Designing a minibinder for the Mth938 domain-containing protein

The target is the Mth938 domain-containing protein, and the binder is a helical minibinder of 74 residues. The site on the target is built mostly from loops and mixes aromatic, polar and charged side chains. All structures and binding effects described here are computed predictions, not experimental measurements.

Target sequence: MMSSPTISSIPWGRIQFSDSDNLPEGKDYKVYPGGGRPWDWNETGTRQSPGAQTGDVEELVTKGCTHVVLSRGMHEKLGVPDATVRWLESQGIEVYVAETRKAVETYNVLTREGKKVGGVIHSTC

Starting binder: GLSEERLAYLREDLAQFRENHPKIARVYELARELGLSEEQALQAVAYAASQYFGDPEGRRSPDDPEFYAEALRQ

A model of the two together, with the target as the first chain:
Amino acid sequence: MMSSPTISSIPWGRIQFSDSDNLPEGKDYKVYPGGGRPWDWNETGTRQSPGAQTGDVEELVTKGCTHVVLSRGMHEKLGVPDATVRWLESQGIEVYVAETRKAVETYNVLTREGKKVGGVIHSTC
Amino acid sequence: GLSEERLAYLREDLAQFRENHPKIARVYELARELGLSEEQALQAVAYAASQYFGDPEGRRSPDDPEFYAEALRQ
């Protein structure tokens, strides 16, 4: 089983991982068992409103996540449409939505518990 | 007034900004010099952060004269 990468720190605009050699810091990240990659909002056309869409999280299901964290930004400016949450739940996934510091806390707890946790992490507003 | 939880959150923001983004943190010092409460100063910092890190259409640089004025008006 591949482990989800631990997020060691999340200062504004800089998501930092414990495995910094393989996962360079970045502003936005998709994370999942086995690793992660920078999250480019232009891939799907995502904007702060209405927010993280189903297309942003389909990869997390493909990567085998059973728990998904959707971060709303440090000040909750990034929306999470109900449709995105319902789609993930239709895939059998337990979904957590929170502002970014709480989202990362939940993500790291699930990682330590050995869950197949993934997420979309936005480290500014 | 803000909840204790929200105040703690904003104090953490300020601590990070003092370390990493001193132009944003300066909003706090200016607000306190103007006689605004800690709570009001922390809210001004939150607004300044939204100007600095926000969407391109709403983003504002600390070099823009309105950066400090807008944050302190909040």

At the start, Asp13 and Phe17 in binder helix 1 and Ala49 and Phe53 in helix 3 gather around target Trp12. Binder Tyr9 lies against target Met74, Glu99 and Arg101, while binder Glu12 and Asp13 form salt bridges to that arginine. Each mutant is made from, and compared with, the working design, meaning the best so far. Substitutions are always in the binder.

What happens when Asp55, in a loop, is changed to Arg? The mutant ranks about the same and is not kept. Neither side chain makes lasting contact with the target in this design, which probably explains why reversing the charge matters so little here.

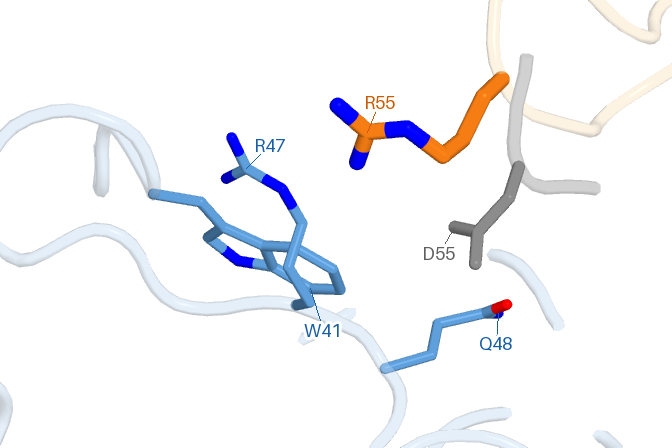
Asp55 to Arg with target Trp41, Arg47 and Gln48, showing the old side chain in gray, the new in orange and target residues in blue. Dashes in these pictures mark polar contacts in a single prediction; the description keeps to bonds found in a majority of the models.

What about Asp13 to Ser and Gln16 to Glu in helix 1, with Ala46 to Leu in helix 3? The predicted loss is large. Asp13 had hydrogen bonds to target Trp12 and His75 besides its salt bridge, Gln16 bonded to the Trp12 backbone, and Ala46 grazed His75. The mutant cannot be placed reliably, and no single substitution can be blamed.

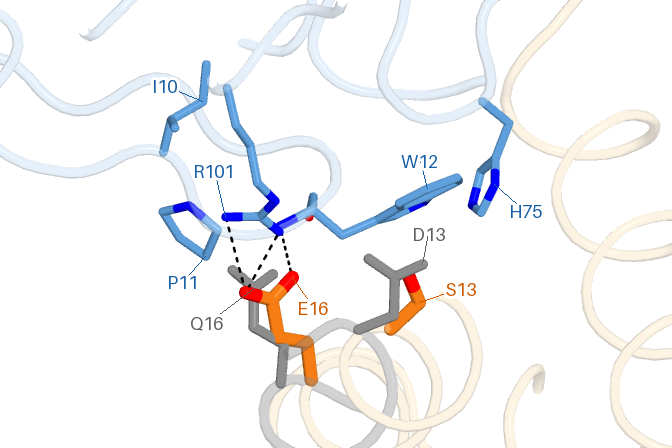
Gln16 to Glu and Asp13 to Ser, with target Pro11, Trp12, His75 and Arg101.

How does Ala46 to Gly fare? It ranks lower. Alanine only brushes target His75, yet with glycine the binder's placement becomes uncertain. Glycine may loosen helix 3 as well as removing that slight contact.

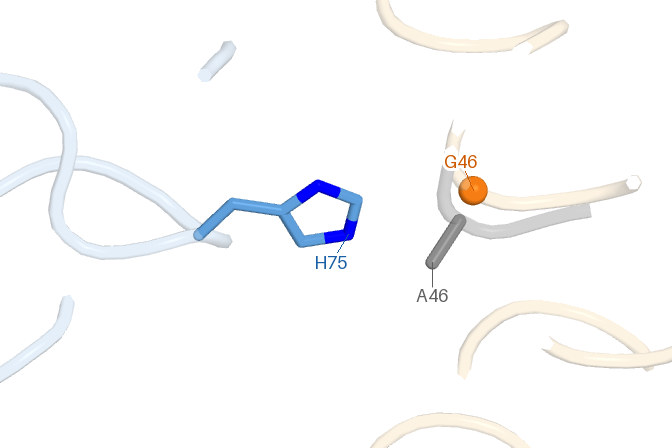
Ala46 to Gly beside target His75.

What does Phe17 to Met do in helix 1? Predicted binding is much weaker. The phenylalanine ring rests against target Trp12, and without it no dependable arrangement emerges. A flexible methionine is probably a poor stand-in for a rigid aromatic surface against the indole.

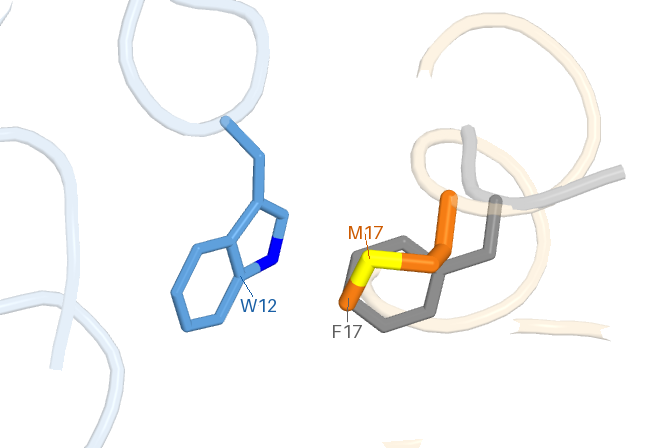
Phe17 to Met beside target Trp12.

What follows from changing Ala46 to Lys? There is a predicted gain, and this becomes the working design. Lysine settles against target His75, which alanine hardly reached, so its length appears to supply useful packing.

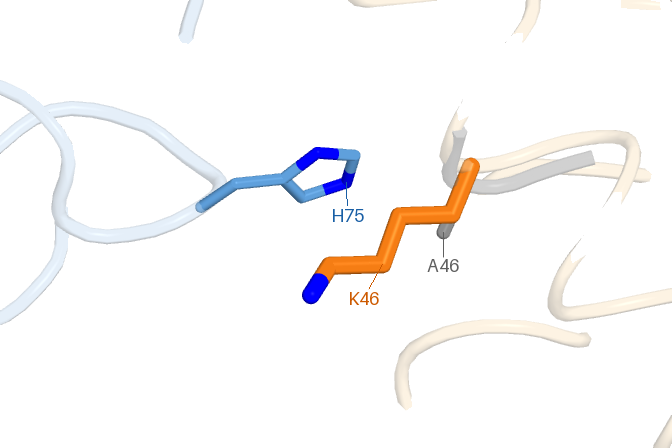
Ala46 to Lys beside target His75.

How does Phe53 to Tyr, in helix 3, compare? It is expected to reduce affinity. The ring still meets target Trp12 and Thr124 and adds a hydrogen bond to Trp12. Elsewhere, binder Asp55 picks up contacts with target Arg47 and Gln48, while binder Tyr9 loses its hydrogen bond to target Arg101. The new bond may not repay the cost of taking a hydroxyl out of water.

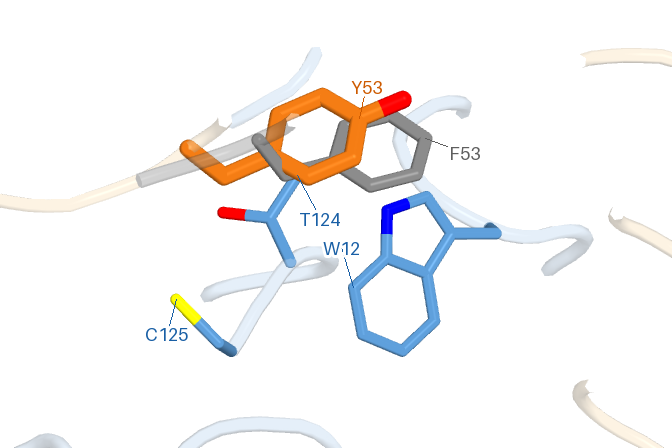
Phe53 to Tyr with target Trp12, Thr124 and Cys125.

And Ser50 to Asn, on the same helix? The mutant ranks higher, so Asn50 joins Lys46 in the working design. Serine only skimmed target Lys77 and Cys125, whereas asparagine lies against Lys77 and hydrogen bonds to target His75. The longer polar side chain seems to reach these partners better, although binder Tyr9 again loses its bond to target Arg101.

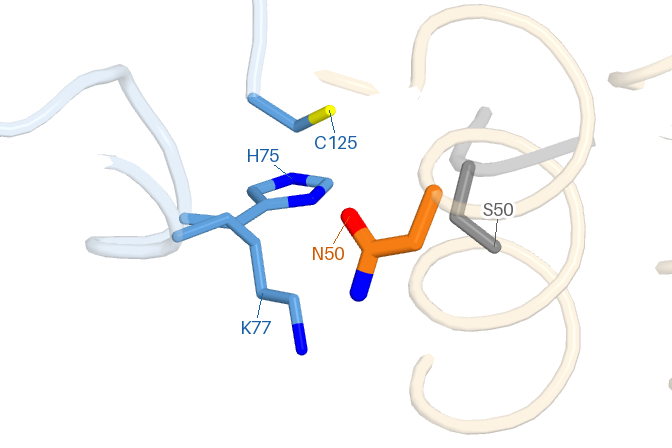
Ser50 to Asn with target His75, Lys77 and Cys125.

What is the effect of Asp13 to Glu? Predicted binding is far weaker. Aspartate touches target Trp12, hydrogen bonds to His75 and pairs with Arg101, while the mutant has no trustworthy placement. The charge is unchanged, so the extra methylene may be hard to accommodate among the present neighbors.

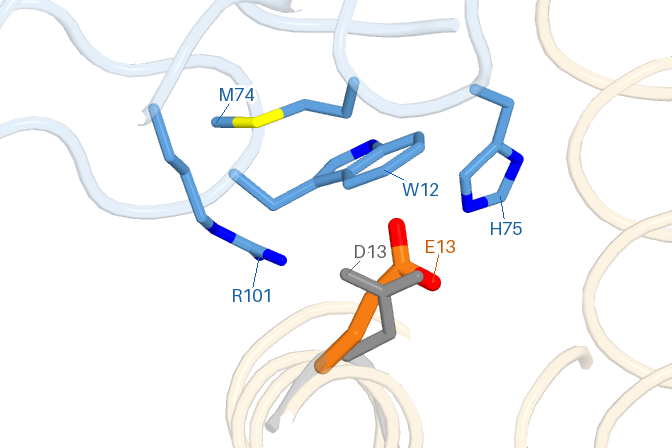
Asp13 to Glu, overlaid on the earlier design's pose, with target Trp12, Met74, His75 and Arg101.

What if Glu12 goes to Asp in helix 1, Asn50 back to Ser, and loop residue Glu57 to His? The mutant ranks far lower. Position 12 stays marginal to target Arg101, but Ser50 gives up the contacts with target His75 and Lys77, and His57 loses a salt bridge to target Arg47. Both losses plausibly contribute.

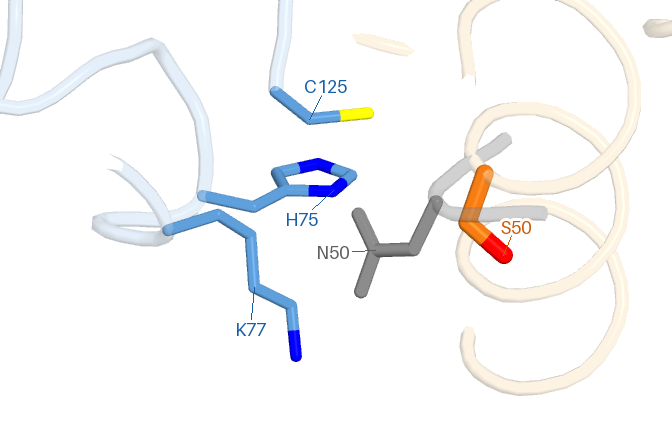
Asn50 to Ser with target His75, Lys77 and Cys125.

How do Asp13 to Ala, Ala49 to Tyr and, in the loop after helix 3, Gly54 to Ala work together? They bring a large predicted loss, and the binding geometry is unresolved. Ala13 cannot make aspartate's polar bonds, tyrosine may crowd the spot where Ala49 met target Trp12, and Ala54 adds bulk near target Gln48 and Cys125. These effects cannot be separated.

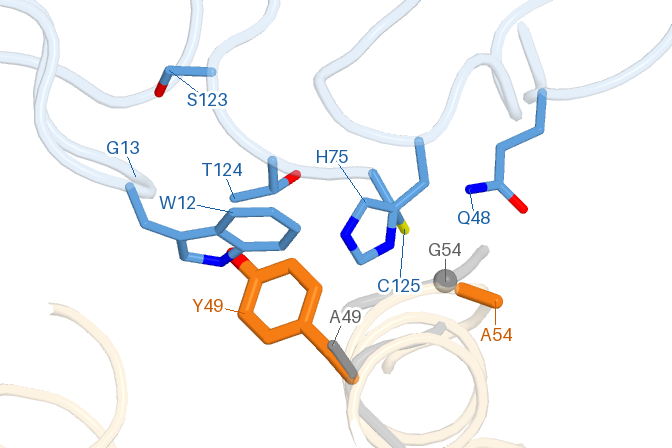
Ala49 to Tyr and Gly54 to Ala, overlaid on the earlier design's pose, with target Trp12, Gln48, His75, Thr124 and Cys125.

What comes of the loop substitutions His21 to Phe, Gly54 to Tyr and Glu57 to Gln? Together they are expected to reduce affinity greatly. His21 and Gly54 made only glancing contacts, with target Trp12 and with Gln48 and Cys125 respectively, while Glu57 paired with target Arg47. Added bulk and lost charge could both matter, but the mutant's position is too uncertain to tell.

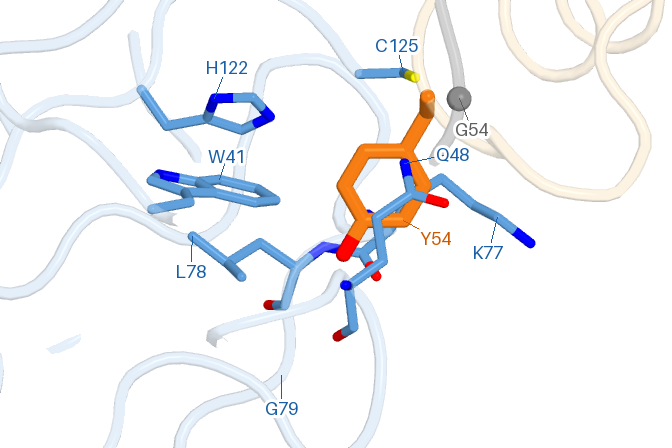
Gly54 to Tyr, overlaid on the earlier design's pose, with target residues including Trp41, Gln48, Lys77 and Cys125.

Where does Tyr9 to Glu, in helix 1, rank? It ranks much lower. Tyrosine covered target Met74, Glu99 and Arg101, hydrogen bonding to Glu99 and the Met74 backbone. Glutamate loses all of this and puts a negative charge near Glu99, and the binder shifts. Repulsion probably compounds the lost contacts.

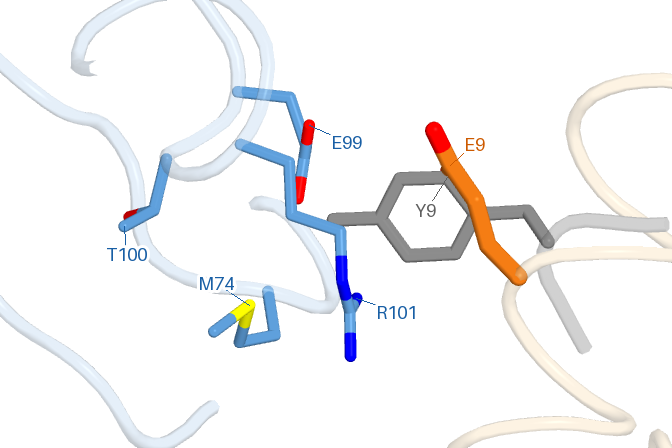
Tyr9 to Glu with target Met74, Glu99, Thr100 and Arg101.

What happens with Phe53 to His? The result is a large predicted loss. Histidine keeps contact with target Trp12 and Thr124 and hydrogen bonds to Trp12, but binder Asp13 no longer rests on that tryptophan. Taken with the tyrosine result, this suggests that a nonpolar ring is worth more here than a hydrogen bond.

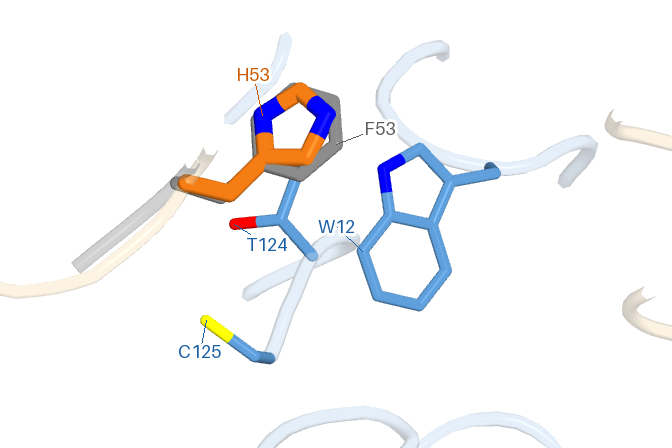
Phe53 to His with target Trp12, Thr124 and Cys125.

How does Gly54 to Tyr do on its own? Predicted binding is much weaker. Tyrosine leans on target Gln48, which glycine scarcely touched. Neighboring binder Asp55 gains a salt bridge to target Lys27 and contact with Trp41, but also approaches the like-charged target Asp28. That repulsion, or a loop shape that needs glycine, may outweigh the added contacts.

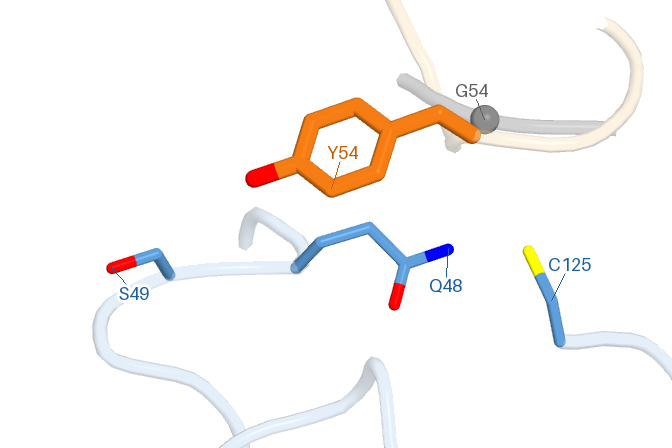
Gly54 to Tyr with target Gln48, Ser49 and Cys125.

What about combining Tyr9 to Asn, Gln16 to Tyr and Asp55 to Arg? This ranks far lower, with no reliable model of the complex. All three original residues engage the target: Tyr9 around Glu99, Gln16 at Pro11 and the Trp12 backbone, and Asp55, unlike at the start, at Arg47 and Gln48. Disturbing any of them could contribute.

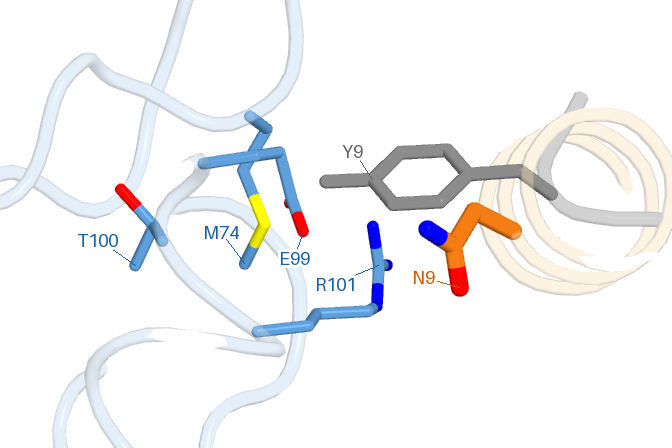
Tyr9 to Asn with target Met74, Glu99, Thr100 and Arg101.

How does Lys46 to Arg compare? Predicted binding is essentially unchanged, and lysine stays. Arginine keeps the packing against target His75 and adds a hydrogen bond to its backbone, while binder Arg6 gains a salt bridge to target Glu76. The contacts do not explain why these additions bring no benefit.

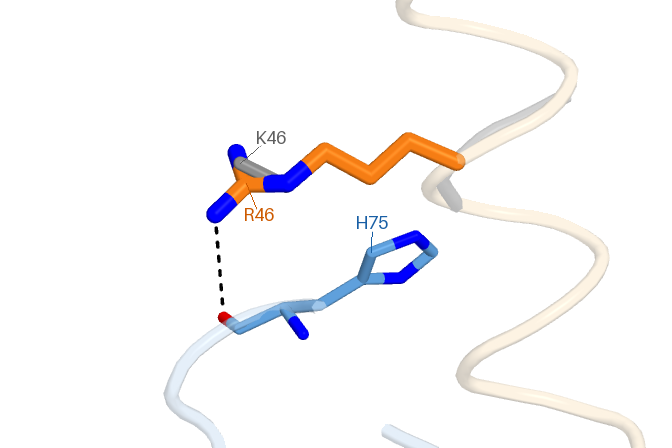
Lys46 to Arg beside target His75.

What results from Tyr9 to Arg and Asp13 to Glu, with Gly58 to Glu in the loop? The combination is expected to enhance affinity greatly, and all three are carried forward. Arg9 trades tyrosine's hydrogen bonds for a salt bridge to target Glu99, and lies against target Arg101 despite their like charges. Glu13 keeps aspartate's interactions and adds packing on target His75. Glu58 has no stable target partner, and binder Arg59 comes near the like-charged target Lys27. Since Glu13 alone was a large predicted loss, its effect depends on its companions. Arg9, a helical turn away, may help accommodate it, but no substitution can take sole credit.

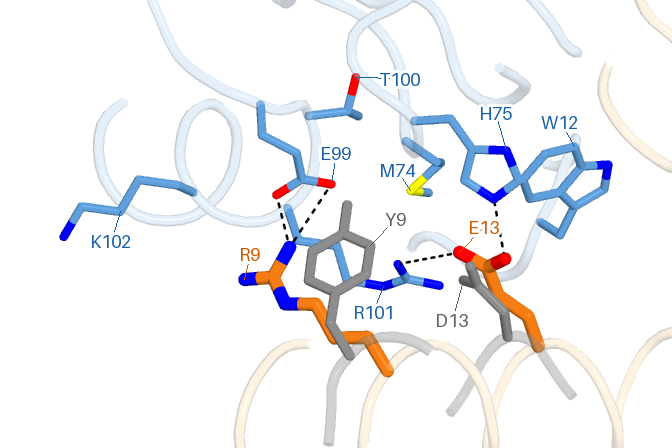
Tyr9 to Arg and Asp13 to Glu, with target Trp12, Met74, His75, Glu99 and Arg101.

What does Asp55 to Met do? It gives a large predicted loss. Aspartate sits against target Arg47 and Gln48 and hydrogen bonds to the Gln48 backbone, whereas the mutant cannot be positioned with confidence. Arginine was tolerated when this position had no lasting contact, so aspartate seems to matter once it is engaged with the target.

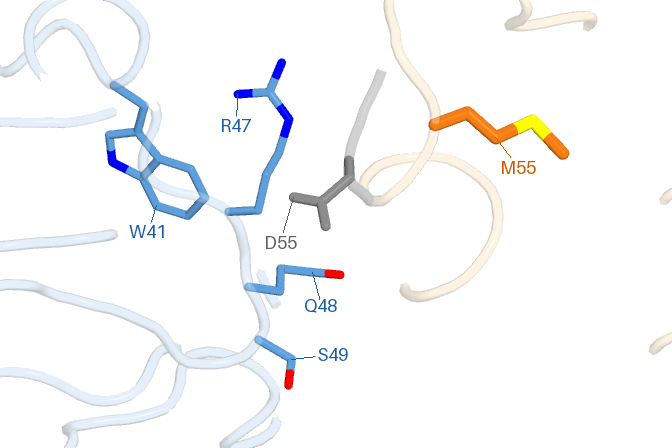
Asp55 to Met, overlaid on the earlier design's pose, with target Trp41, Arg47, Gln48 and Ser49.

Which design is best overall? It carries Tyr9 to Arg, Asp13 to Glu, Ala46 to Lys, Ser50 to Asn and Gly58 to Glu. It ranks far higher than the start, and its interface is predicted with confidence.

Final binder: GLSEERLARLREELAQFRENHPKIARVYELARELGLSEEQALQAVKYAANQYFGDPEERRSPDDPEFYAEALRQ

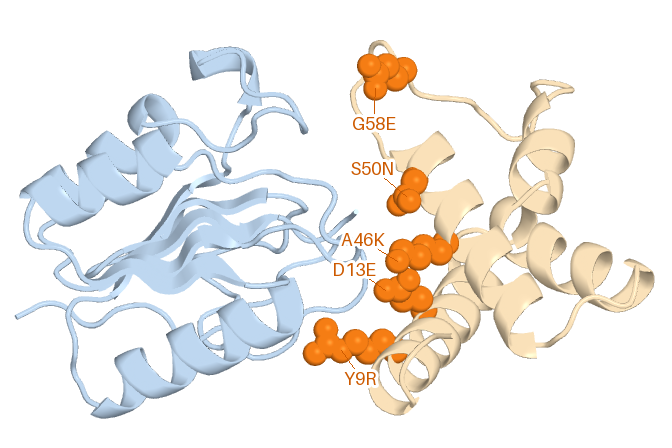
The final complex, with the target pale blue, the binder pale orange and side chains that differ from the start as orange spheres.

So what does this target want from a binder? The predictions favor nonpolar packing around target Trp12, supplied by binder Phe17, Phe53 and the small Ala49, with Gln16 bonding to the tryptophan's backbone. Beside target His75, they favor a long side chain such as Lys or Arg at binder position 46 and the amide of Asn at 50. They also favor an acid at binder position 13, linking target His75 and Arg101. Asp suits the designs with Tyr9, while the highest ranking goes to Glu13 accompanied by Glu58 and by Arg9, which pairs with target Glu99. In the binder's loop, the preferred pattern is Gly54, with Asp55 and Glu57 facing the target's Arg47 and Gln48 segment.

The predictions argue against an acid at binder position 9, methionine at 17 or at an engaged 55, glycine at 46, a polar ring at 53 and a bulky residue at 54. An extra modelled hydrogen bond or salt bridge does not by itself raise a design's rank, and a substitution is best judged together with its neighbors.